Designing a minibinder against a bacterial serine–tRNA ligase

The target was a bacterial serine–tRNA ligase, possibly just one domain of it: MSATQVKFELLEKKLRKAVEVFKQAQAEKRALERELERSKAEYKQGSKGSAALEKELQALRREREEVRSRIAKLVEQIELLTKPDSAG

The starting design was a 68-residue minibinder: MASSANKEFMEYLEIFEEIIEEVRSVSGVSKEKKRKMLEEMLKPLKAEYESYEKVDKKEEKPEKKEKD

Backbone model:
């Protein structure tokens, strides 16, 4: 087994682990966002504490946009690896 | 609170970037084999991206667009 093959297998193991943890974090983040939206709706009814929840929701939205941008870059990098040299 | 969970999430995106670059630089491995390994990462990334699009699209346009 060559050193190149061993390195590639280590990367595969590392990737599988990272994907599993990413999926867990993804699910937790979505659950938190749903909970926050539900809490905001309840507070809007009562008219108290709504501003604090809106500020927290705004912060989550900003973080979401950063994550989306990073994800788009990752998807593009992977697709470049999978595409043949068609344009150039 | 929420920022701690997001910080960890961003760290995993950085790990993905590192892994992609290391895979790209490995010599002696075909483009097809590299693609096969990375396909598992594509699925959850695309699912997360689609989740964001779904939220944006859902309540964007009722039928009122016909008028100027």
């Amino acid at each position: 087994m060559s050193a190149t093959q061993v390195k590639f297998e280590l990367l595969e193991k590392k990737l599988r682990k990272a994907v599993e943890v990413f999926k867990q974090a993804q699910a937790e983040k979505r659950a938190l966002e749903r909970e926050l939206e539900r809490s905001k709706a309840e507070y809007k009814q009562g008219s108290k504490g709504s501003a604090a929840l809106e500020k927290e929701l705004q912060a989550l939205r900003r973080e979401r946009e950063e994550v989306r941008s990073r994800i788009a870059k990752l998807v593009e990098q992977i697709e470049l690896l999978t595409k043949p040299d068609s344009a150039g | 609170m929420a920022s701690s969970a997001n910080k960890e999430f961003m760290e995993y995106l950085e790990i993905f970037e590192e892994i992609i670059e290391e895979v790209r630089s490995v010599s002696g491995v075909s483009k097809e084999k590299k693609r096969k390994m990375l396909e598992e990462m594509l699925k959850p990334l695309k699912a997360e991206y689609e989740s964001y699009e779904k939220v944006d699209k859902k309540e964007e346009k009722p039928e009122k667009k016909e008028k100027d």

All structures and changes in binding described here were predicted by computation, and none was measured.

Variant 1. Ala2Met + Phe9Ser + Tyr12Ala changed the binder's first helix. Ala2 had grazed the target's Leu60 and Glu63, Phe9 had lain against Phe22, Ala25, Gln26 and Val67, and Tyr12 against Val21. Predicted binding was improved, and this became the running best. Met2 reached the target's Leu32, Glu56 and Leu60, Ser9 hydrogen-bonded to Gln26, and Ala12 met Phe22. Removing two bulky rings may have let the helix settle more comfortably, though the methionine could also have contributed.

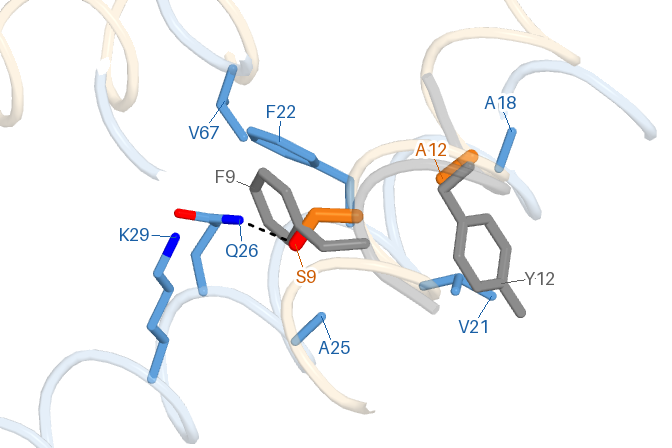
Phe9Ser and Tyr12Ala near the target's Val21, Phe22 and Gln26, with old side chains gray, new ones orange and target residues blue. Throughout, dashed lines are the polar contacts of just the one model drawn; the text follows the consensus of the predictions, so the two can differ.

Variant 2. Ile19Tyr + Met37Ile + Tyr52Asp involved both helices. Ile19 had touched the target's Lys14 and Leu15, Met37 its Phe8 and Glu12, and Tyr52 its Gln26, Arg64 and Val67. The variant ranked worse and was dropped. Tyr19 contacted the target's Leu11 and Leu15, and Ile37 kept only Phe8. Asp52 formed a salt bridge with Arg64 but left Val67 and sat near the like-charged Glu33, plausibly a poor trade.

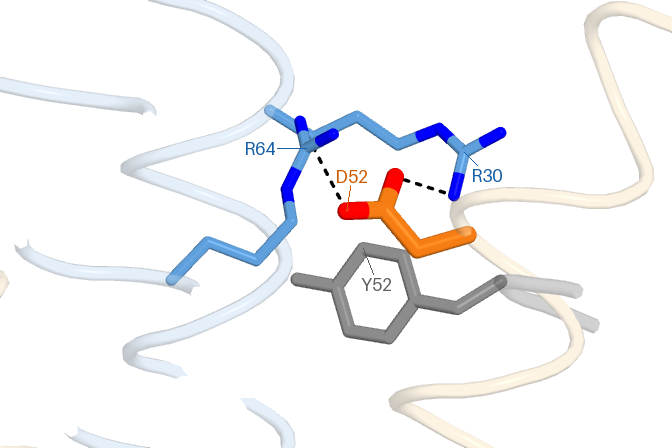
Tyr52Asp beside the target's Arg30 and Arg64, with the old binder laid onto the new pose.

Variant 3. In Ser9Ile + Leu13His + Arg24Phe + Glu59His, the outgoing Ser9 had hydrogen-bonded to the target's Gln26, and Leu13 had rested on Phe22, Val67 and Arg70. Arg24 had skimmed Gln77 and Leu81, while Glu59 had no stable partner. Predicted binding was greatly reduced. The complex could not be modelled reliably, so the new contacts were unknown. Crowding at position 9, or a polar histidine in a greasy site, may have been responsible.

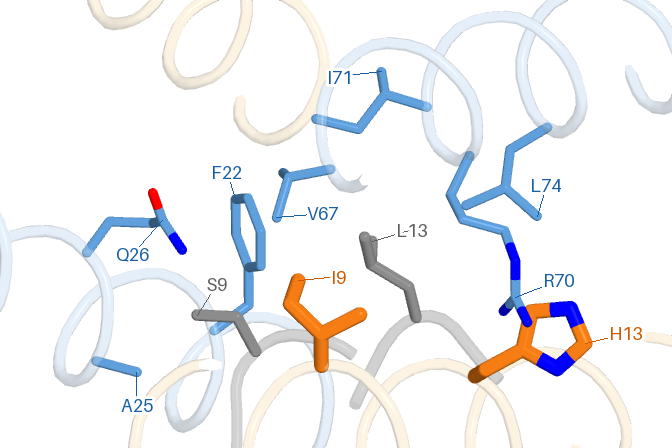
Ser9Ile and Leu13His near the target's Phe22, Gln26 and Val67, with the variant laid onto the earlier design's pose.

Variant 4. Ser27Asn + Glu48Met + Glu53Pro replaced a loop serine close to the target's Thr4 and two second-helix glutamates. Glu48 had touched the target's Phe22 and Gln26 and paired with Arg30, while Glu53 had paired with Arg68. This was a poorer predicted binder. Asn27 gained a backbone hydrogen bond to Thr4, and Met48 lay against Val19, Phe22 and Ile71, but both salt bridges disappeared. Their loss probably mattered, and proline may also have bent the helix.

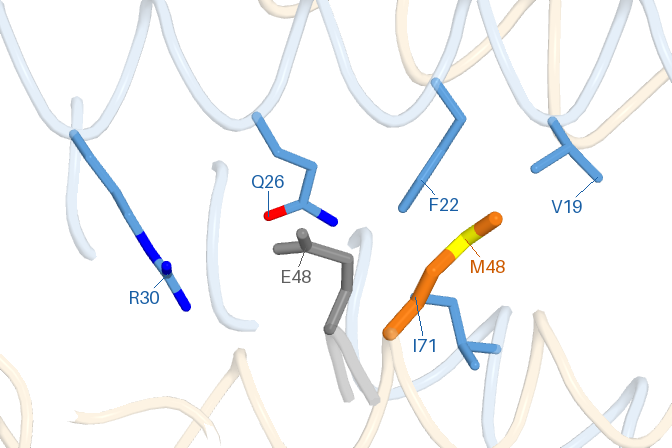
Glu48Met among the target's Val19, Phe22, Gln26, Arg30 and Ile71.

Variant 5. Before Glu8Arg + Lys33Arg + Tyr52Leu + Lys65Pro, Glu8 had sat near the target's like-charged Glu28, and Lys33 had touched Gln5 and Phe8. Tyr52 had contacted Gln26, Arg64 and Val67, and Lys65 nothing consistently. The variant was predicted to bind far better and became the running best. Arg8 removed the repulsion, Arg33 formed a salt bridge with the target's Glu12, and Leu52 fitted against Arg64, Val67 and Arg68. Pro65 made no lasting contact. Better charge matching and a snug leucine were both plausible causes.

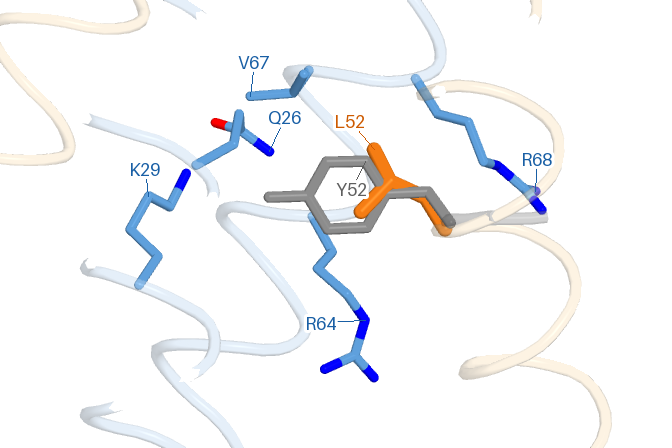
Tyr52Leu against the target's Arg64, Val67 and Arg68.

Variant 6. Asn6Val + Arg8Ala + Glu48Asp + Glu59Lys altered four polar residues. Asn6 had hydrogen-bonded to the target's Lys29, and Arg8 had brushed Val21 and Ala25. Glu48 had spanned Phe22, Gln26, Arg30 and Ile71, and Glu59 had paired with Arg61 and Arg64. Together the substitutions were expected to hurt. Val6 lost the hydrogen bond and Lys59 the salt bridges. Asp48 kept its polar partners but no longer reached Phe22 or Ile71, suggesting that glutamate's length was useful.

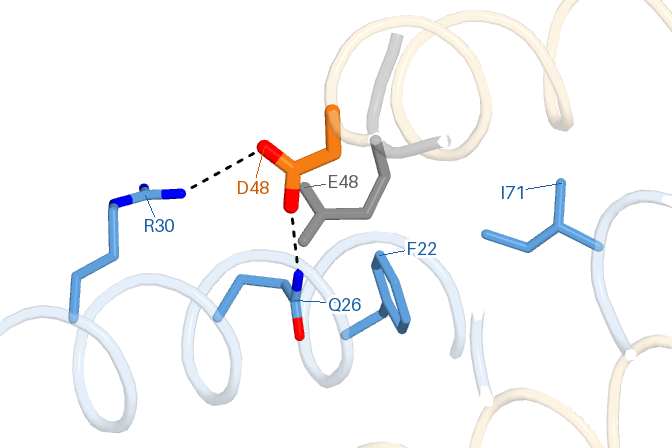
Glu48Asp near the target's Phe22, Gln26, Arg30 and Ile71.

Variant 7. Next came Ala12Glu + Glu18Gln + Arg35Lys + Leu42Ala. Ala12 had touched the target's Phe22, Glu18 had paired with Lys14, Arg35 had met Thr82, and Leu42 had covered Val75 and Ile78. Predicted binding was essentially unchanged, so the running best stood. Glu12 spread across the target's Ala18, Val21 and Phe22, and Lys35 hydrogen-bonded to Thr82, while Gln18 and Ala42 gave up most of their contact. Gains may have offset losses, or these positions may simply have been tolerant.

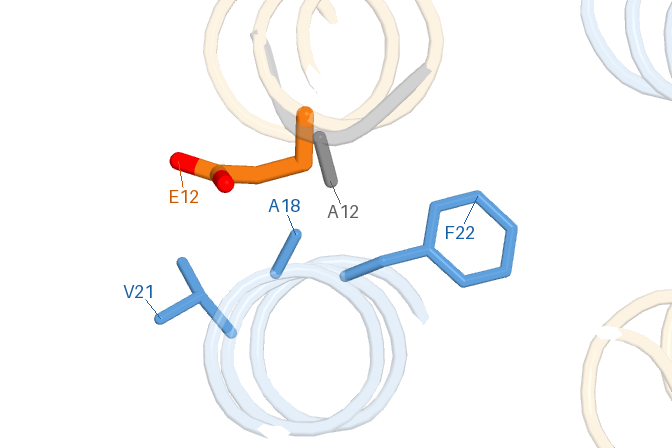
Ala12Glu beside the target's Ala18, Val21 and Phe22.

Variant 8. Met37Val + Ser51Gln + Val55Glu lay entirely in the second helix. Met37 had touched the target's Phe8, Leu11, Glu12 and Leu15, Ser51 had grazed Arg30, and Val55 had leaned on Arg64. The variant ranked better and was carried forward as the running best. Val37 retained Phe8 and Glu12, the binder's Ile19 picked up Leu11, and Gln51 remained peripheral. Glu55 formed salt bridges with both Arg30 and Arg64, making an acid between these arginines the likeliest explanation, though it was not tested alone.

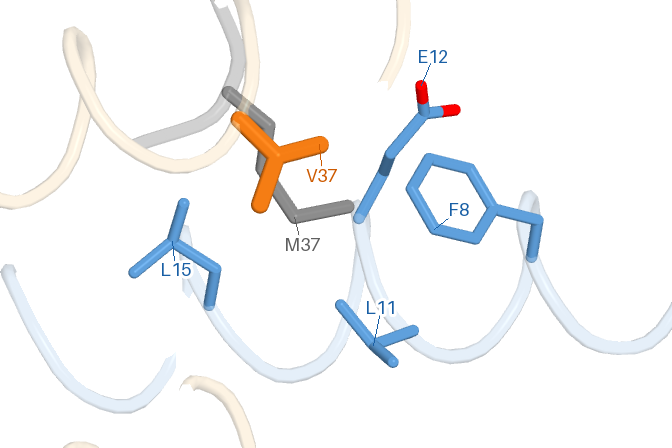
Met37Val near the target's Phe8, Leu11, Glu12 and Leu15.

Variant 9. Leu45Ala + Leu52Ile + Glu59Asp also changed the second helix. Leu45 had rested on the target's Ile71 and Leu74, and Leu52 on Arg64, Val67 and Arg68. Glu59 had paired with Arg61, close to the acidic Glu33 and Glu37. The result was a much poorer predicted binder. Ala45 touched only Phe22, Ile52 only Arg64, and Asp59 had no regular partner. Lost hydrophobic packing was the probable cost, with even leucine's isomer apparently fitting differently.

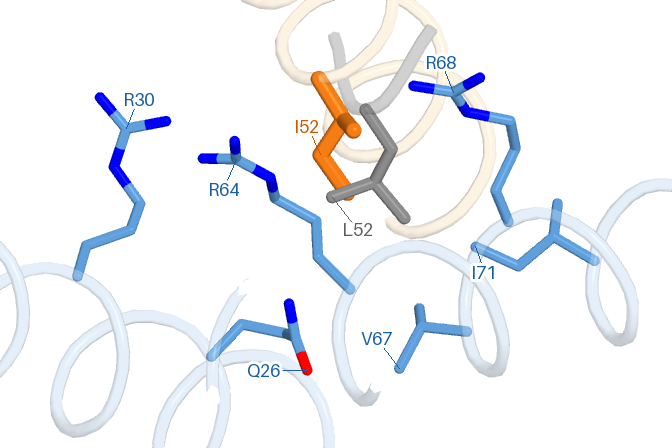
Leu52Ile near the target's Arg64, Val67 and Arg68.

Variant 10. Met2Arg + Glu55Gln + Asp56Tyr changed three charges. Met2 had lain against the target's Leu32, Glu56 and Leu60, Glu55 had paired with Arg30 and Arg64, and Asp56 with Arg64 and Arg68. It ranked about level with the running best and was not kept. Arg2 formed salt bridges with the target's Glu56 and Glu63, and the binder's Glu53 paired with Arg68. These may have compensated for the salt bridges that Gln55 and Tyr56 could not make.

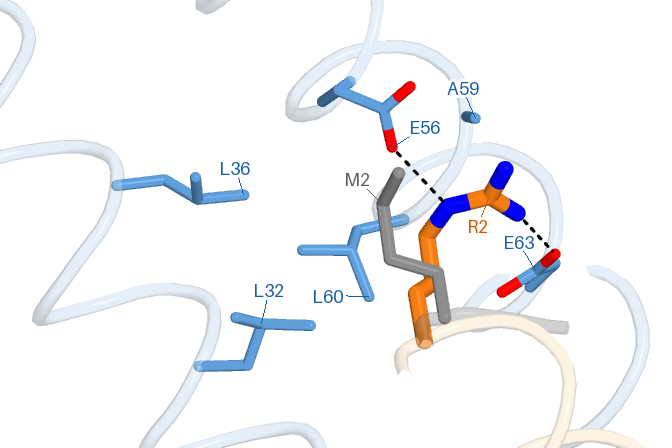
Met2Arg among the target's Leu32, Glu56, Leu60 and Glu63.

Variant 11. In Ala5Glu + Glu14Gln + Leu45Ile, the original Ala5 had touched the target's Lys29, Glu14 had skimmed Arg70, and Leu45 had contacted Ile71 and Leu74. Predicted binding was reduced. Glu5 lay against both Lys29 and the acidic Glu28, while Gln14 stayed marginal. Ile45 exchanged Leu74 for Phe22, which the binder's Phe16 no longer touched. Branching close to the backbone may have disturbed the shared hydrophobic core.

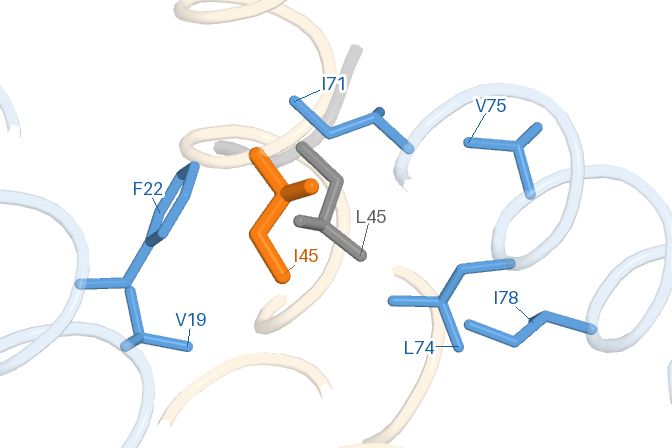
Leu45Ile near the target's Phe22, Ile71 and Leu74.

Variant 12. Ser3His + Leu42Val + Leu52Asp replaced a serine without a steady partner and two leucines. Leu42 had covered the target's Val75 and Ile78, and Leu52 its Arg64, Val67 and Arg68. The variant was predicted to bind far worse. His3 found no partner, Val42 kept only Ile78, and Asp52 only Arg64. Since alanine at position 42 had been tolerated in variant 7, suspicion fell mainly on Asp52, a short, charged residue in a site that seemed to need hydrophobic contact.

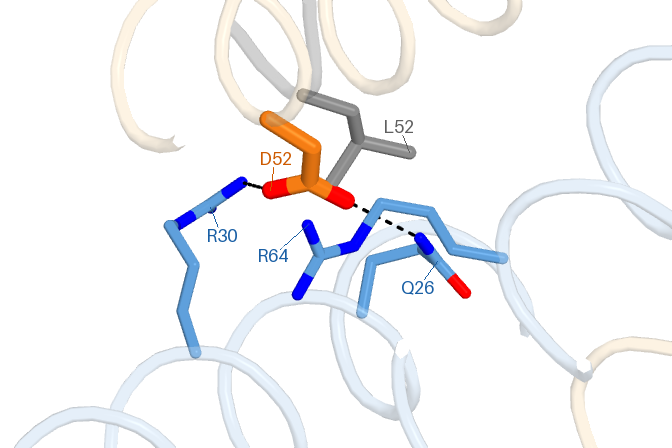
Leu52Asp near the target's Gln26, Arg30 and Arg64, with the old binder laid onto the new pose.

Variant 13. Ile20Ala + Glu48Gly + Lys54Ala shortened three side chains. Ile20 had touched the target's Leu74 and Ile78, Glu48 had engaged Phe22, Gln26, Arg30 and Ile71, and Lys54 had no consistent contact. This ranked far worse. Ala20 and Gly48 hardly reached the target, and Ala54 made no lasting contact. The variant probably suffered from losing both packing and polar bonds, and glycine may have loosened the helix.

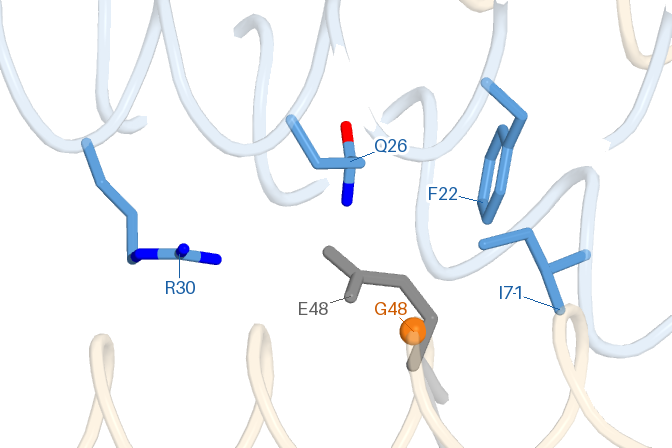
Glu48Gly near the target's Phe22, Gln26, Arg30 and Ile71.

Variant 14. With Glu14Gln + Leu42Ile + Leu45Phe, the departing Glu14 had grazed the target's Arg70, Leu42 had met Val75 and Ile78, and Leu45 had met Ile71 and Leu74. The combination was expected to hurt. Yet Gln14 hydrogen-bonded to Arg70, Ile42 added Leu74, and Phe45 added Val19 and Phe22, so the new contacts did not explain the result. The larger ring may have crowded the first helix, where Phe16 lost the target's Phe22 and Ile15 lost Lys14 and Ala18.

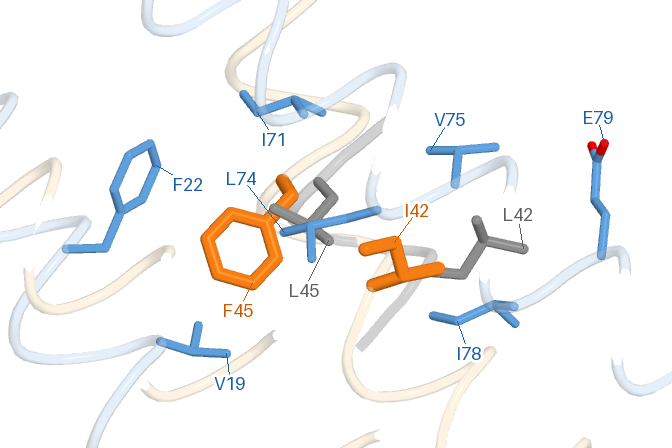
Leu45Phe and Leu42Ile among the target's Phe22, Ile71, Leu74, Val75 and Ile78.

Variant 15. Met2Gly + Arg8Pro + Ile19Val + Glu22Gln ran along the first helix. Met2 had contacted the target's Leu32, Glu56 and Leu60, and in the running best Arg8 had paired with Glu28. Ile19 had touched Leu11, Lys14 and Leu15, and Glu22 had touched Leu11. Predicted binding was sharply reduced. Val19 and Gln22 kept those partners, whereas Gly2 lost its contacts and Pro8 its salt bridge. The damage therefore probably lay near the N-terminus, where proline could also have broken the helix.

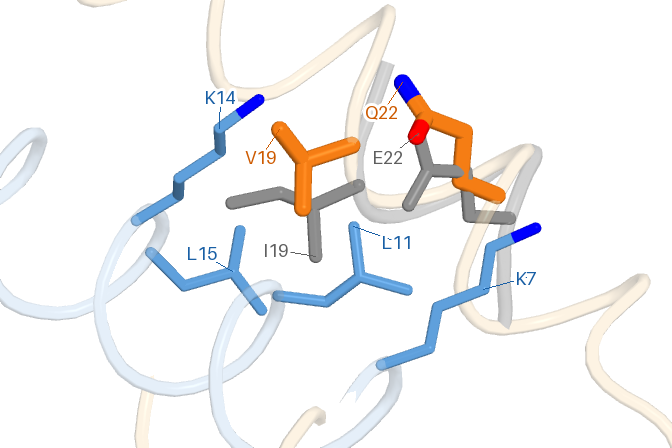
Ile19Val and Glu22Gln near the target's Leu11, Lys14 and Leu15.

Variant 16. Before Ser9Lys + Met10Lys + Glu17Met + Glu55Gly, Ser9 had touched the target's Phe22 and Gln26, Met10 its Glu66 and Val67, and Glu17 its Leu74. Glu55 had paired with Arg30 and Arg64. The variant was a far poorer predicted binder. Lys9 kept the hydrogen bond to Gln26 but came close to the positive Lys29, Lys10 left Val67, and Met17 still touched Leu74. Gly55 lost its salt bridges. Repulsion and lost contacts likely added up.

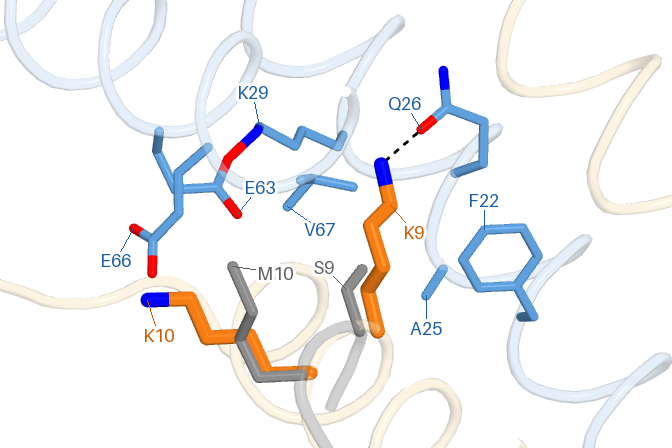
Ser9Lys and Met10Lys near the target's Phe22, Gln26, Lys29, Glu66 and Val67.

The best design overall was variant 8, which carried the substitutions of variants 1, 5 and 8. It had a confidently modelled interface and was predicted to bind far better than the start.

Its sequence was: MMSSANKRSMEALEIFEEIIEEVRSVSGVSKERKRKVLEEMLKPLKAEYEQLEKEDKKEEKPEKPEKD

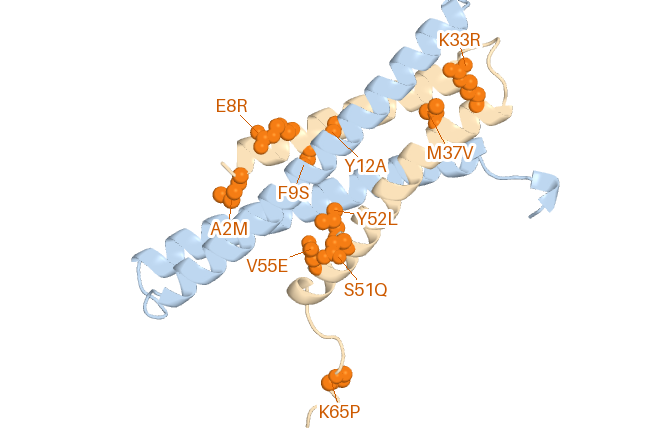
The final complex, with the target pale blue, the binder pale orange and side chains that differ from the start as orange spheres.

Because substitutions always came in groups, preferences at single positions remained inferences. The predictions favored a hydrophobic core, with the binder's Leu13, Phe16, Ile20, Met41 and Leu45 covering the target's Leu15, Phe22, Val67, Ile71, Leu74 and Ile78. Leucine was preferred at binder positions 45 and 52: every variant that replaced either leucine ranked worse. A small serine suited position 9, and position 2 accepted the long side chains of methionine or arginine.

Around that core, the predictions favored matched charges: the binder's Arg8 and Arg33 opposite the target's Glu28 and Glu12, and Glu55 between Arg30 and Arg64. Position 48 did best with glutamate, long enough to touch Phe22 and Ile71 while bonding to Gln26 and Arg30. The choices to avoid, by these predictions, were aspartate at 52, bulk at 9, and proline or glycine in place of helical residues that contact the target.